# A helical minibinder against bacterial methionine synthase

The surface that this minibinder covers on bacterial methionine synthase is built from helices and loops. On one side, a helix exposes several aliphatic side chains and an arginine. In the middle, a histidine-bearing loop leads into another helix, and beyond it lie leucine, threonine and alanine residues. All structures and binding outcomes described here are computed, with none measured by experiment.

Target sequence: MEILKAISENLQSGSAPKVRELTMEALNLGIDARDVLSALMEGMGVIGVKFKNNEVYVPEVLLVARAMHAGLDILKPVLSETGAKPIGKALIGTVAGDLHDIGKNMVKYMMVGTGIDVIDIGIDVPPEEFVNAVKEHKPDIVCMSALLTTTLPAVRKSIEALEKAGLRSEIIIMIGGAPVTAAFAKEVGADMYAPDSASAAEKAREAILNKK

Starting binder, 75 residues: MKEELFKEFVEMAKEFDVIELLDLLFLLLIERYKGRSSKDLDAFVKELREVLAEKDPDYKEKEKELIKEFEKFKQ

A model of the two together, with the target as the first chain:
């Protein structure tokens, strides 16, 4: 209990070394890895709300995301054995020709904070790889990131590939990134557009829960 | 942003490679343009460019394409 509160608080302050230390200590004390994950999720959720309310900004969120990563790296092997039950599954990737990763990682960790199991297939993801990952992981929602105007066509091509593979009706598609607009999202047939990482996580949670 | 958090952010940035630093620079410029940042963001951008210059003296050529994309975004 007391150590779980410390994990959440040190995550919120962006202290990656302390989160790593406390996460390891909690597991050594025999605390359930799912409870440790919940403490990290709680802390990330608080930061997400603050970010949406302009109480913290990108630099703070990146430090928090780094601390979240440090804690999750320790928890991953243990969680795979425990059968943790997320509210749903998301697939996230940056489209072909686009190498931007930092904004995608902010979205990823904010989604984890809402209880979503997030599968990150990386950057420069070709349309066929989105198709293969959807077949393999069967996510509830597919999130595509594009941060350059020149890579927006790759968003369209990736959605078209999912349609051609017969997968479109099985998934929710959310798109985001600086050049992405609501008008573009409608044009390419995405289900939703997210203007920032906190909004992306909130919309993803709502969409997943409504699907059920 | 507090002085300690600013210093920690700069130390984190020093761990990134040139491509990651350019990605971060682009993200910060977009956030500043959208008005979702503190007054300290200009200081972060300045420090980030200094880190980039230390890691790759030719970073400005690599940055030019990203700046072109940022200017398009502003339009």
């Amino acid at each position: 209990m007391e150590i779980l509160k410390a994990i959440s608080e040190n995550l919120q302050s962006g202290s990656a070394p302390k989160v790593r230390e406390l996460t390891m200590e909690a597991l050594n004390l025999g605390i359930d890895a799912r409870d440790v994950l919940s403490a990290l999720m709680e802390g990330m959720g608080v930061i997400g709300v603050k970010f949406k309310n302009n109480e913290v900004y990108v630099p703070e969120v990146l430090l928090v995301a780094r601390a979240m990563h440090a804690g999750l790296d320790i928890l991953k092997p243990v969680l795979s054995e425990t059968g943790a039950k997320p509210i749903g599954k998301a697939l996230i990737g940056t489209v072909a020709g686009d190498l931007h990763d930092i904004g995608k990682n902010m979205v990823k960790y904010m989604m984890v904070g809402t209880g979503i199991d997030v599968i990150d297939i990386g950057i420069d993801v070709p349309p066929e790889e989105f198709v293969n990952a959807v077949k393999e992981h069967k996510p509830d929602i597919v999130c595509m990131s594009a941060l350059l105007t020149t890579t927006l066509p790759a968003v369209r091509k990736s959605i078209e590939a999912l349609e051609k593979a017969g997968l479109r009706s099985e998934i929710i598609i959310m798109i985001g990134g600086a050049p992405v607009t609501a008008a573009f999202a409608k044009e390419v047939g995405a289900d939703m557009y997210a203007p920032d990482s906190a909004s992306a996580a909130e919309k993803a949670r709502e969409a997943i829960l409504n699907k059920k | 942003m507090k002085e300690e958090l600013f210093k920690e952010f700069v130390e984190m940035a020093k761990e990134f490679d040139v491509i990651e630093l350019l990605d971060l620079l682009f993200l910060l410029l977009i956030e500043r343009y959208k008005g979702r940042s503190s007054k300290d963001l200009d200081a972060f951008v300045k420090e980030l460019r200094e880190v980039l210059a230390e890691k790759d003296p030719d970073y400005k050529e690599k940055e030019k394409e990203l700046i072109k994309e940022f200017e398009k975004f502003k339009q």

Each mutant is compared with the parent, the best design up to that point, and its mutations are carried forward only if it ranks higher.

## The flanks of the interface

The binder mutation p.Glu15His, in helix 1, is predicted to impair binding. Glu15 forms a salt bridge with target Arg66, whereas histidine finds no lasting partner, probably because a largely neutral ring cannot replace the carboxylate's charge.

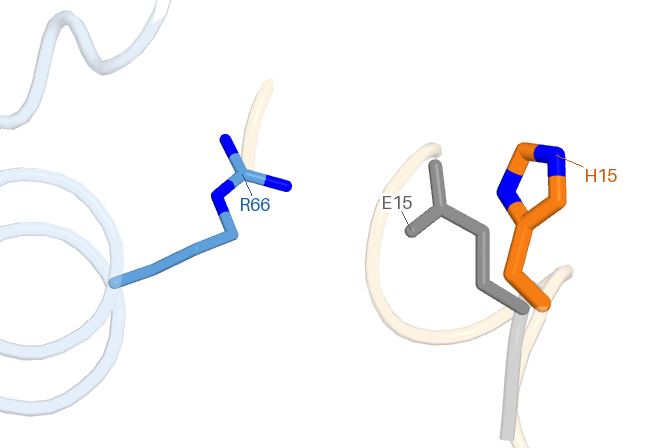
Binder p.Glu15His beside target Arg66, with the old side chain in gray, the new one in orange and the target in blue. In every panel, a dashed line is a polar contact in that particular model; the text counts only contacts that most of the models share.

In helix 4, p.Phe73Tyr ranks lower than the parent. Tyrosine keeps the contact with target Ala178 and also reaches Pro179. The added contact does not explain the decline, although a hydroxyl may be poorly suited to this nonpolar patch.

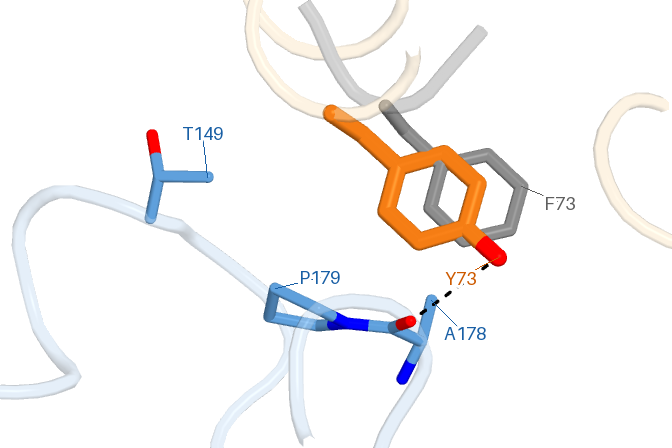
Binder p.Phe73Tyr with target Thr149, Ala178 and Pro179.

## Helix 2 and its adjoining loop

The p.Leu24Gly mutant scores far below the parent. Leu24 rests against target Ile102, and with glycine the binder can no longer be placed reliably. Lost hydrophobic packing and a more flexible helix could both contribute.

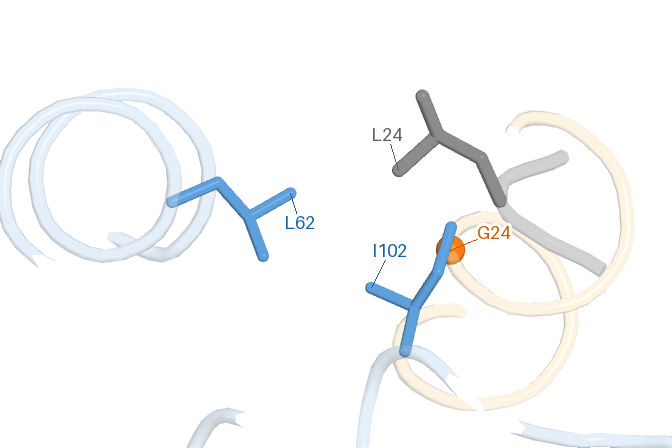
Binder p.Leu24Gly laid onto the parent's pose, near target Leu62 and Ile102.

One turn along, p.Leu27Val is expected to reduce affinity. Leucine touches target Val58, and valine touches both Val58 and Ile102, so the contacts offer no clear cause. The lower helix propensity of a β-branched residue is one possibility.

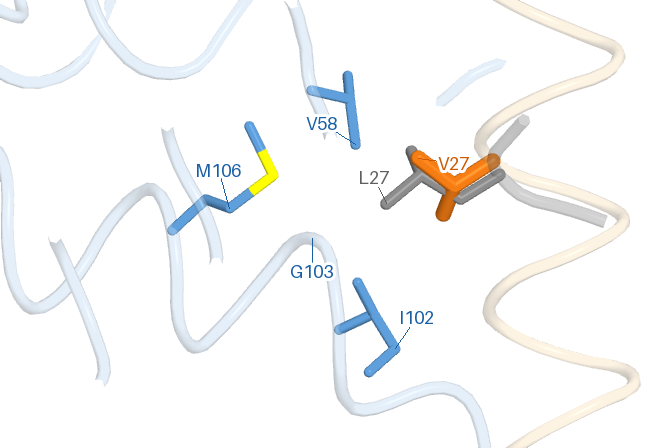
Binder p.Leu27Val with target Val58, Ile102, Gly103 and Met106.

The p.Asp23Glu mutant ranks lower. Asp23 lies against target His100 and Ile102 and hydrogen-bonds to the backbone of Asp101 and Ile102. Glutamate extends this bonding to Gly103 and also presses on Asp101 and Leu147, but binder Leu24 loses target Ile102, and binder Leu27 loses target Val58. In this parent, the longer acid seems to fit at the expense of neighbouring packing.

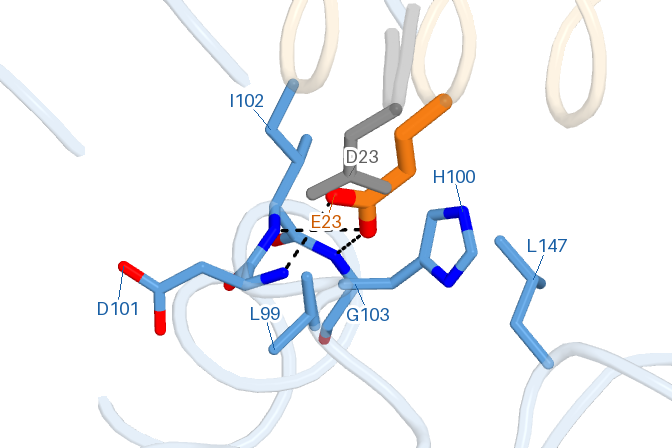
Binder p.Asp23Glu with target His100, Asp101, Ile102, Gly103 and Leu147.

In the following loop, p.Arg36Lys is predicted to diminish binding. Arginine's salt bridge to target Asp196 gives way to a hydrogen bond with Asn54 and packing against Asn54 and Tyr57. Binder Glu31 gains contacts with target Tyr57 and the Val58 backbone, while binder Leu27 leaves Val58. The gains apparently fail to offset the losses.

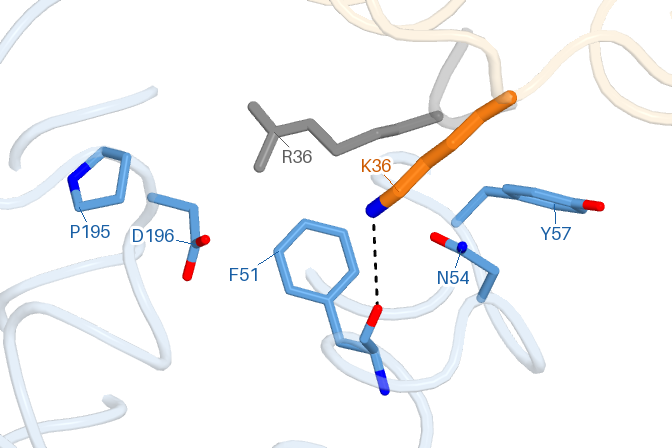
Binder p.Arg36Lys with target Asn54, Tyr57 and Asp196.

## The target's Arg66 helix and Asp101 loop

The helix 1 mutant p.Met12Val scores below the parent, which is still the starting design. Methionine spans target Leu62, Leu63 and Arg66, while valine falls short of Leu62. Binder Phe16 picks up that leucine, but binder Leu27 loses target Val58. A short, branched side chain may fill this site poorly.

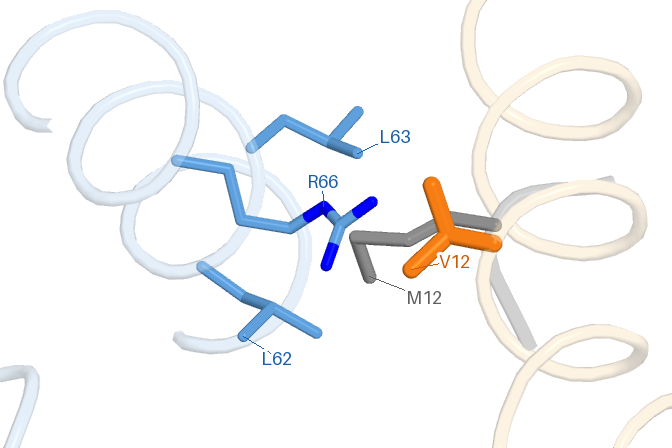
Binder p.Met12Val facing target Leu62, Leu63 and Arg66.

At the same position, p.Met12Tyr is predicted to improve binding, and this mutant becomes the parent. Tyrosine lies against target Leu63 and Arg66, and binder Phe9 now reaches Leu62. Since valine touches the same partners as tyrosine, the benefit plausibly comes from the broad ring, a shape well suited to lying along leucine and arginine side chains.

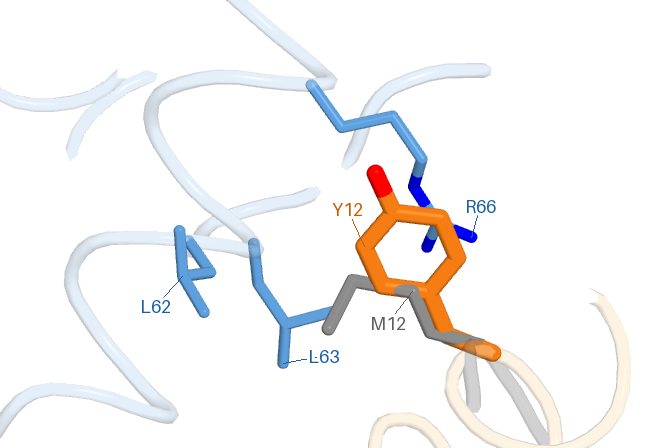
Binder p.Met12Tyr facing target Leu62, Leu63 and Arg66.

Together, p.Glu20Gln and p.Asp23Glu in helix 2 are expected to enhance affinity, and both are carried forward. Glu20 only grazes target Ile102, whereas Gln20 packs against it and hydrogen-bonds to Asp101. Glu23 again reaches target Leu147 and the Gly103 backbone, though its charge lies close to that of Asp101. Elsewhere, binder Leu24, Glu31 and Leu41 gain contacts, while Met1 and Ile30 lose theirs with target Pro59 and Ala178.

Because p.Asp23Glu alone ranks lower in the starting design, removing the neighbouring negative charge may be what makes the longer acid acceptable. However, p.Glu20Gln is not tested alone and the parent now also carries Tyr12, so the credit belongs to the pair.

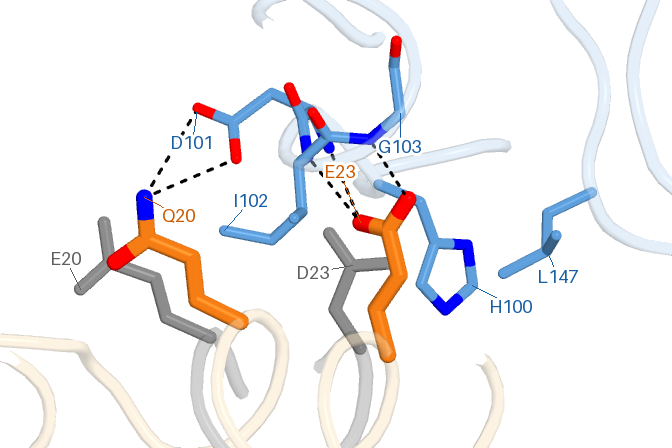
Binder p.Glu20Gln and p.Asp23Glu with target His100, Asp101, Ile102, Gly103 and Leu147.

The reversion p.Tyr12Met ranks lower than this new parent. Here both side chains touch target Leu62, Leu63 and Arg66, but with methionine, binder Phe9, Leu41 and Glu69 lose their packing against target Leu62, Tyr57 and Thr149, respectively. Tyrosine may therefore help seat the binder as a whole.

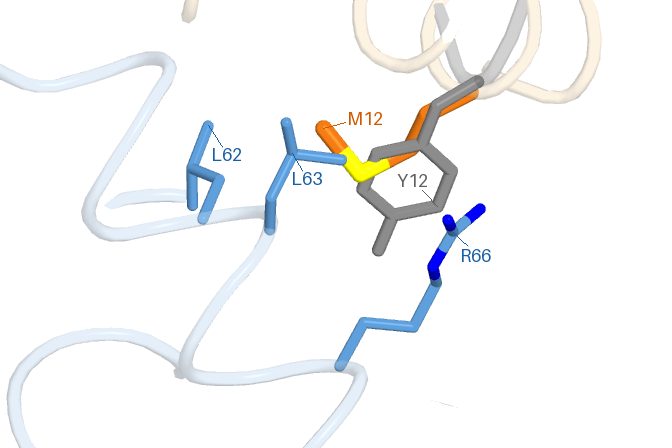
Binder p.Tyr12Met facing target Leu62, Leu63 and Arg66.

The mutation p.Gln20Tyr is predicted to impair binding severely. The ring touches target Asp101 and Ile102 but lacks glutamine's hydrogen bond. Binder Glu23 also loses its bond to the Gly103 backbone, and Phe16 leaves target Ile102, although Leu24 gains it. The bulky ring probably disturbs a polar network that an amide fits.

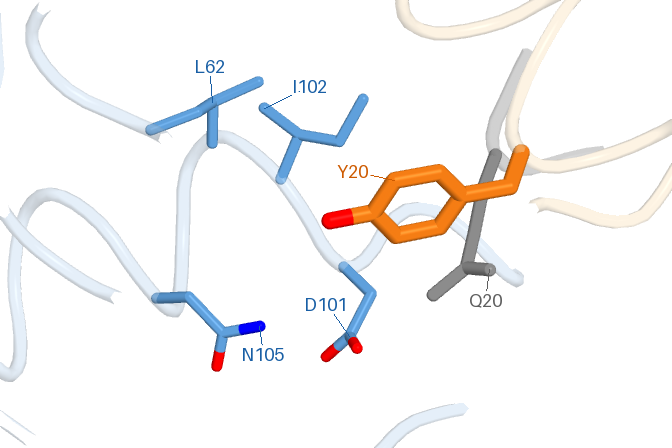
Binder p.Gln20Tyr with target Leu62, Asp101, Ile102 and Asn105.

## The target's Leu148 loop and the hydrophobic centre

In helix 4, p.Glu65Arg is expected to reduce affinity. Glu65 leans on target Leu148, while arginine makes no persistent contact. No salt bridge to the target is involved, so the lost packing is the simplest explanation.

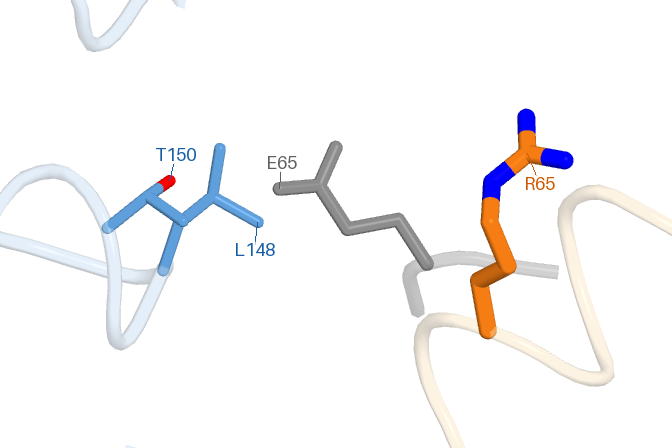
Binder p.Glu65Arg near target Leu148 and Thr150.

The mutant combining p.Leu24Trp and p.Glu69Ile ranks far lower, and its placement on the target is uncertain. In the parent, Leu24 touches target Leu62, while Glu69 lies against Leu148 and Thr149 and hydrogen-bonds to the threonine's backbone and side chain. Tryptophan may crowd the centre, and an isoleucine side chain cannot form those bonds, but the two effects cannot be separated.

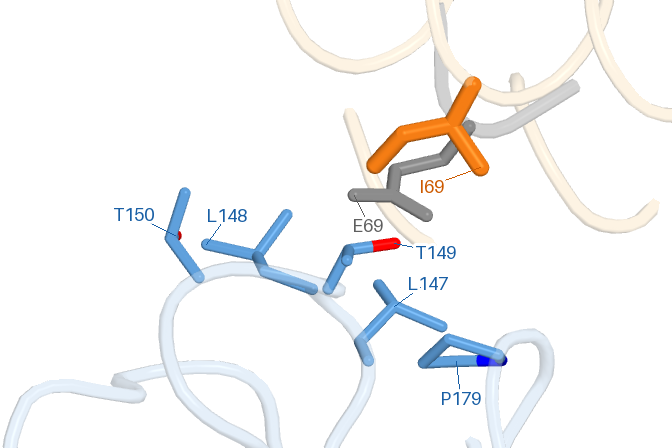
Binder p.Glu69Ile laid onto the parent's pose, near target Leu147, Leu148, Thr149, Thr150 and Pro179.

Pairing p.Leu24Met with p.Glu65Ala is predicted to diminish binding. Methionine keeps target Leu62 and adds Ile102, but alanine loses Leu148. Binder Glu31 also releases target Val58, and Glu69 no longer packs against Thr149, although Phe73 gains Pro179. Either mutation could be responsible, though the loss at Leu148 echoes p.Glu65Arg.

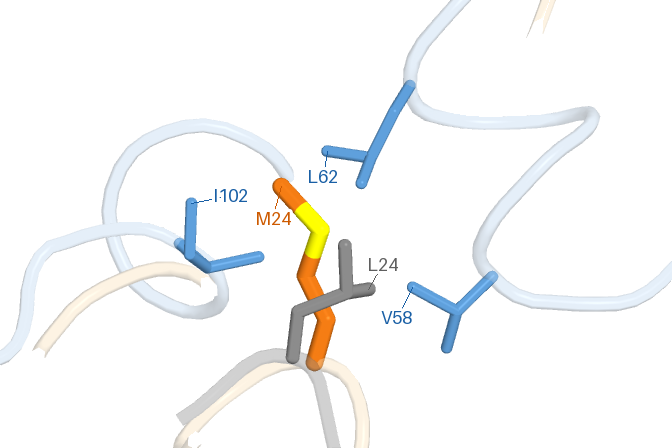
Binder p.Leu24Met with target Val58, Leu62 and Ile102.

## The target surface from Val56 to Arg66

In helix 1, p.Glu8Asn scores about level with the parent and is not retained. Asparagine keeps the contact with target Leu63 but gives up the salt bridge to Arg66, suggesting that this particular ion pair contributes little.

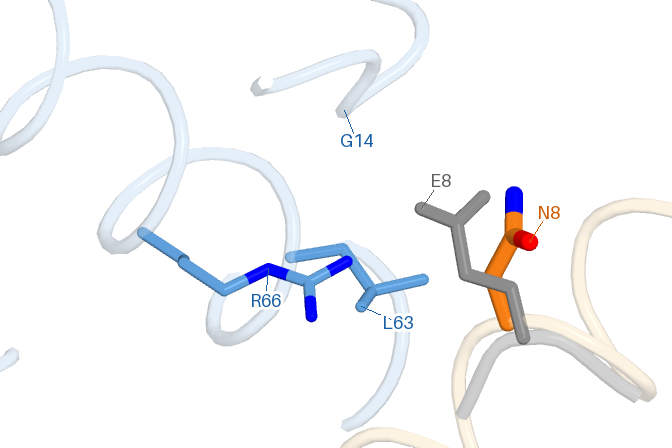
Binder p.Glu8Asn with target Gly14, Leu63 and Arg66.

In helix 2, p.Glu31Gln is predicted to boost binding and is kept. Glu31 touches target Val58 and hydrogen-bonds to its backbone. Glutamine preserves that bond, adds another to the Val56 backbone and shifts its packing to Tyr57. Unlike a carboxylate, an amide can both donate and accept hydrogen bonds, which probably suits this exposed main chain. Meanwhile, binder Phe16 replaces Phe9 on target Leu62, Leu24 gains target Val58, and Arg36 leaves target Asn54.

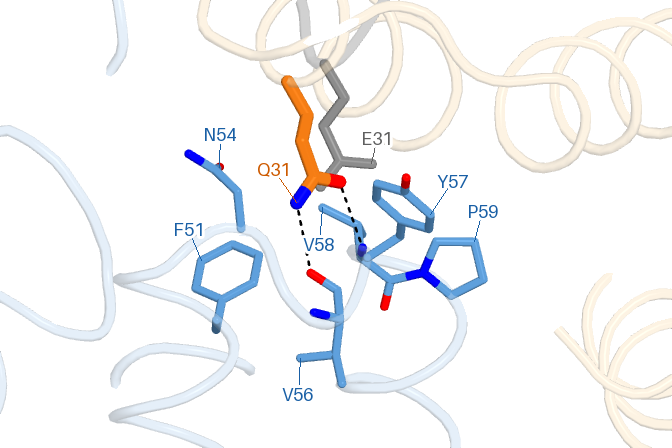
Binder p.Glu31Gln with target Asn54, Val56, Tyr57 and Val58.

## The interface as a whole

The best design carries p.Met12Tyr, p.Glu20Gln, p.Asp23Glu and p.Glu31Gln. It ranks far higher than the starting binder, and its interface is predicted with confidence.

Final sequence: MKEELFKEFVEYAKEFDVIQLLELLFLLLIQRYKGRSSKDLDAFVKELREVLAEKDPDYKEKEKELIKEFEKFKQ

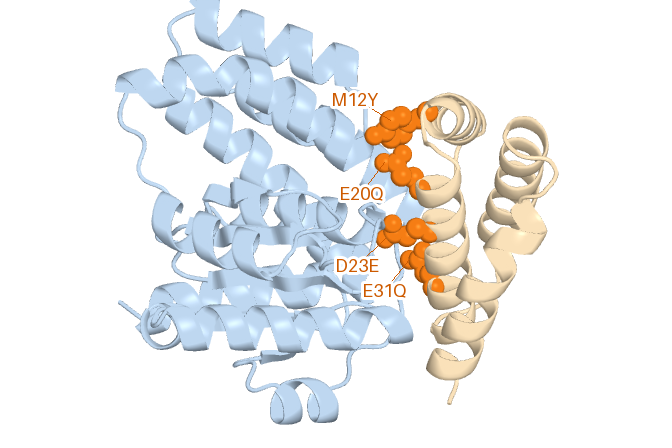
The final complex, with the target in pale blue, the binder in pale orange and side chains that differ from the start as orange spheres.

The predictions favor a binder whose helix 2 combines hydrophobic packing with hydrogen bonds to the target's backbone. Glu23 binds the main chain from target Asp101 to Gly103, and is favored when accompanied by a neutral Gln20 that bonds to Asp101. Gln31 supplies an amide for the backbone of target Val56 and Val58. Between these polar anchors, leucines at binder positions 24 and 27 cover target Val58, Leu62 and Ile102.

On the flanks, the predictions favor tyrosine at binder position 12, over target Leu62, Leu63 and Arg66, and glutamates at 65 and 69, along target Leu148 and Thr149, although position 69 is never changed alone. Binder Glu15, Arg36 and Phe73 are preferred to the replacements tried, while position 8 tolerates losing its charge. The changes to avoid most are glycine at 24, tyrosine at 20, and tryptophan at 24 combined with isoleucine at 69. Valine at 12 or 27 is also disfavored.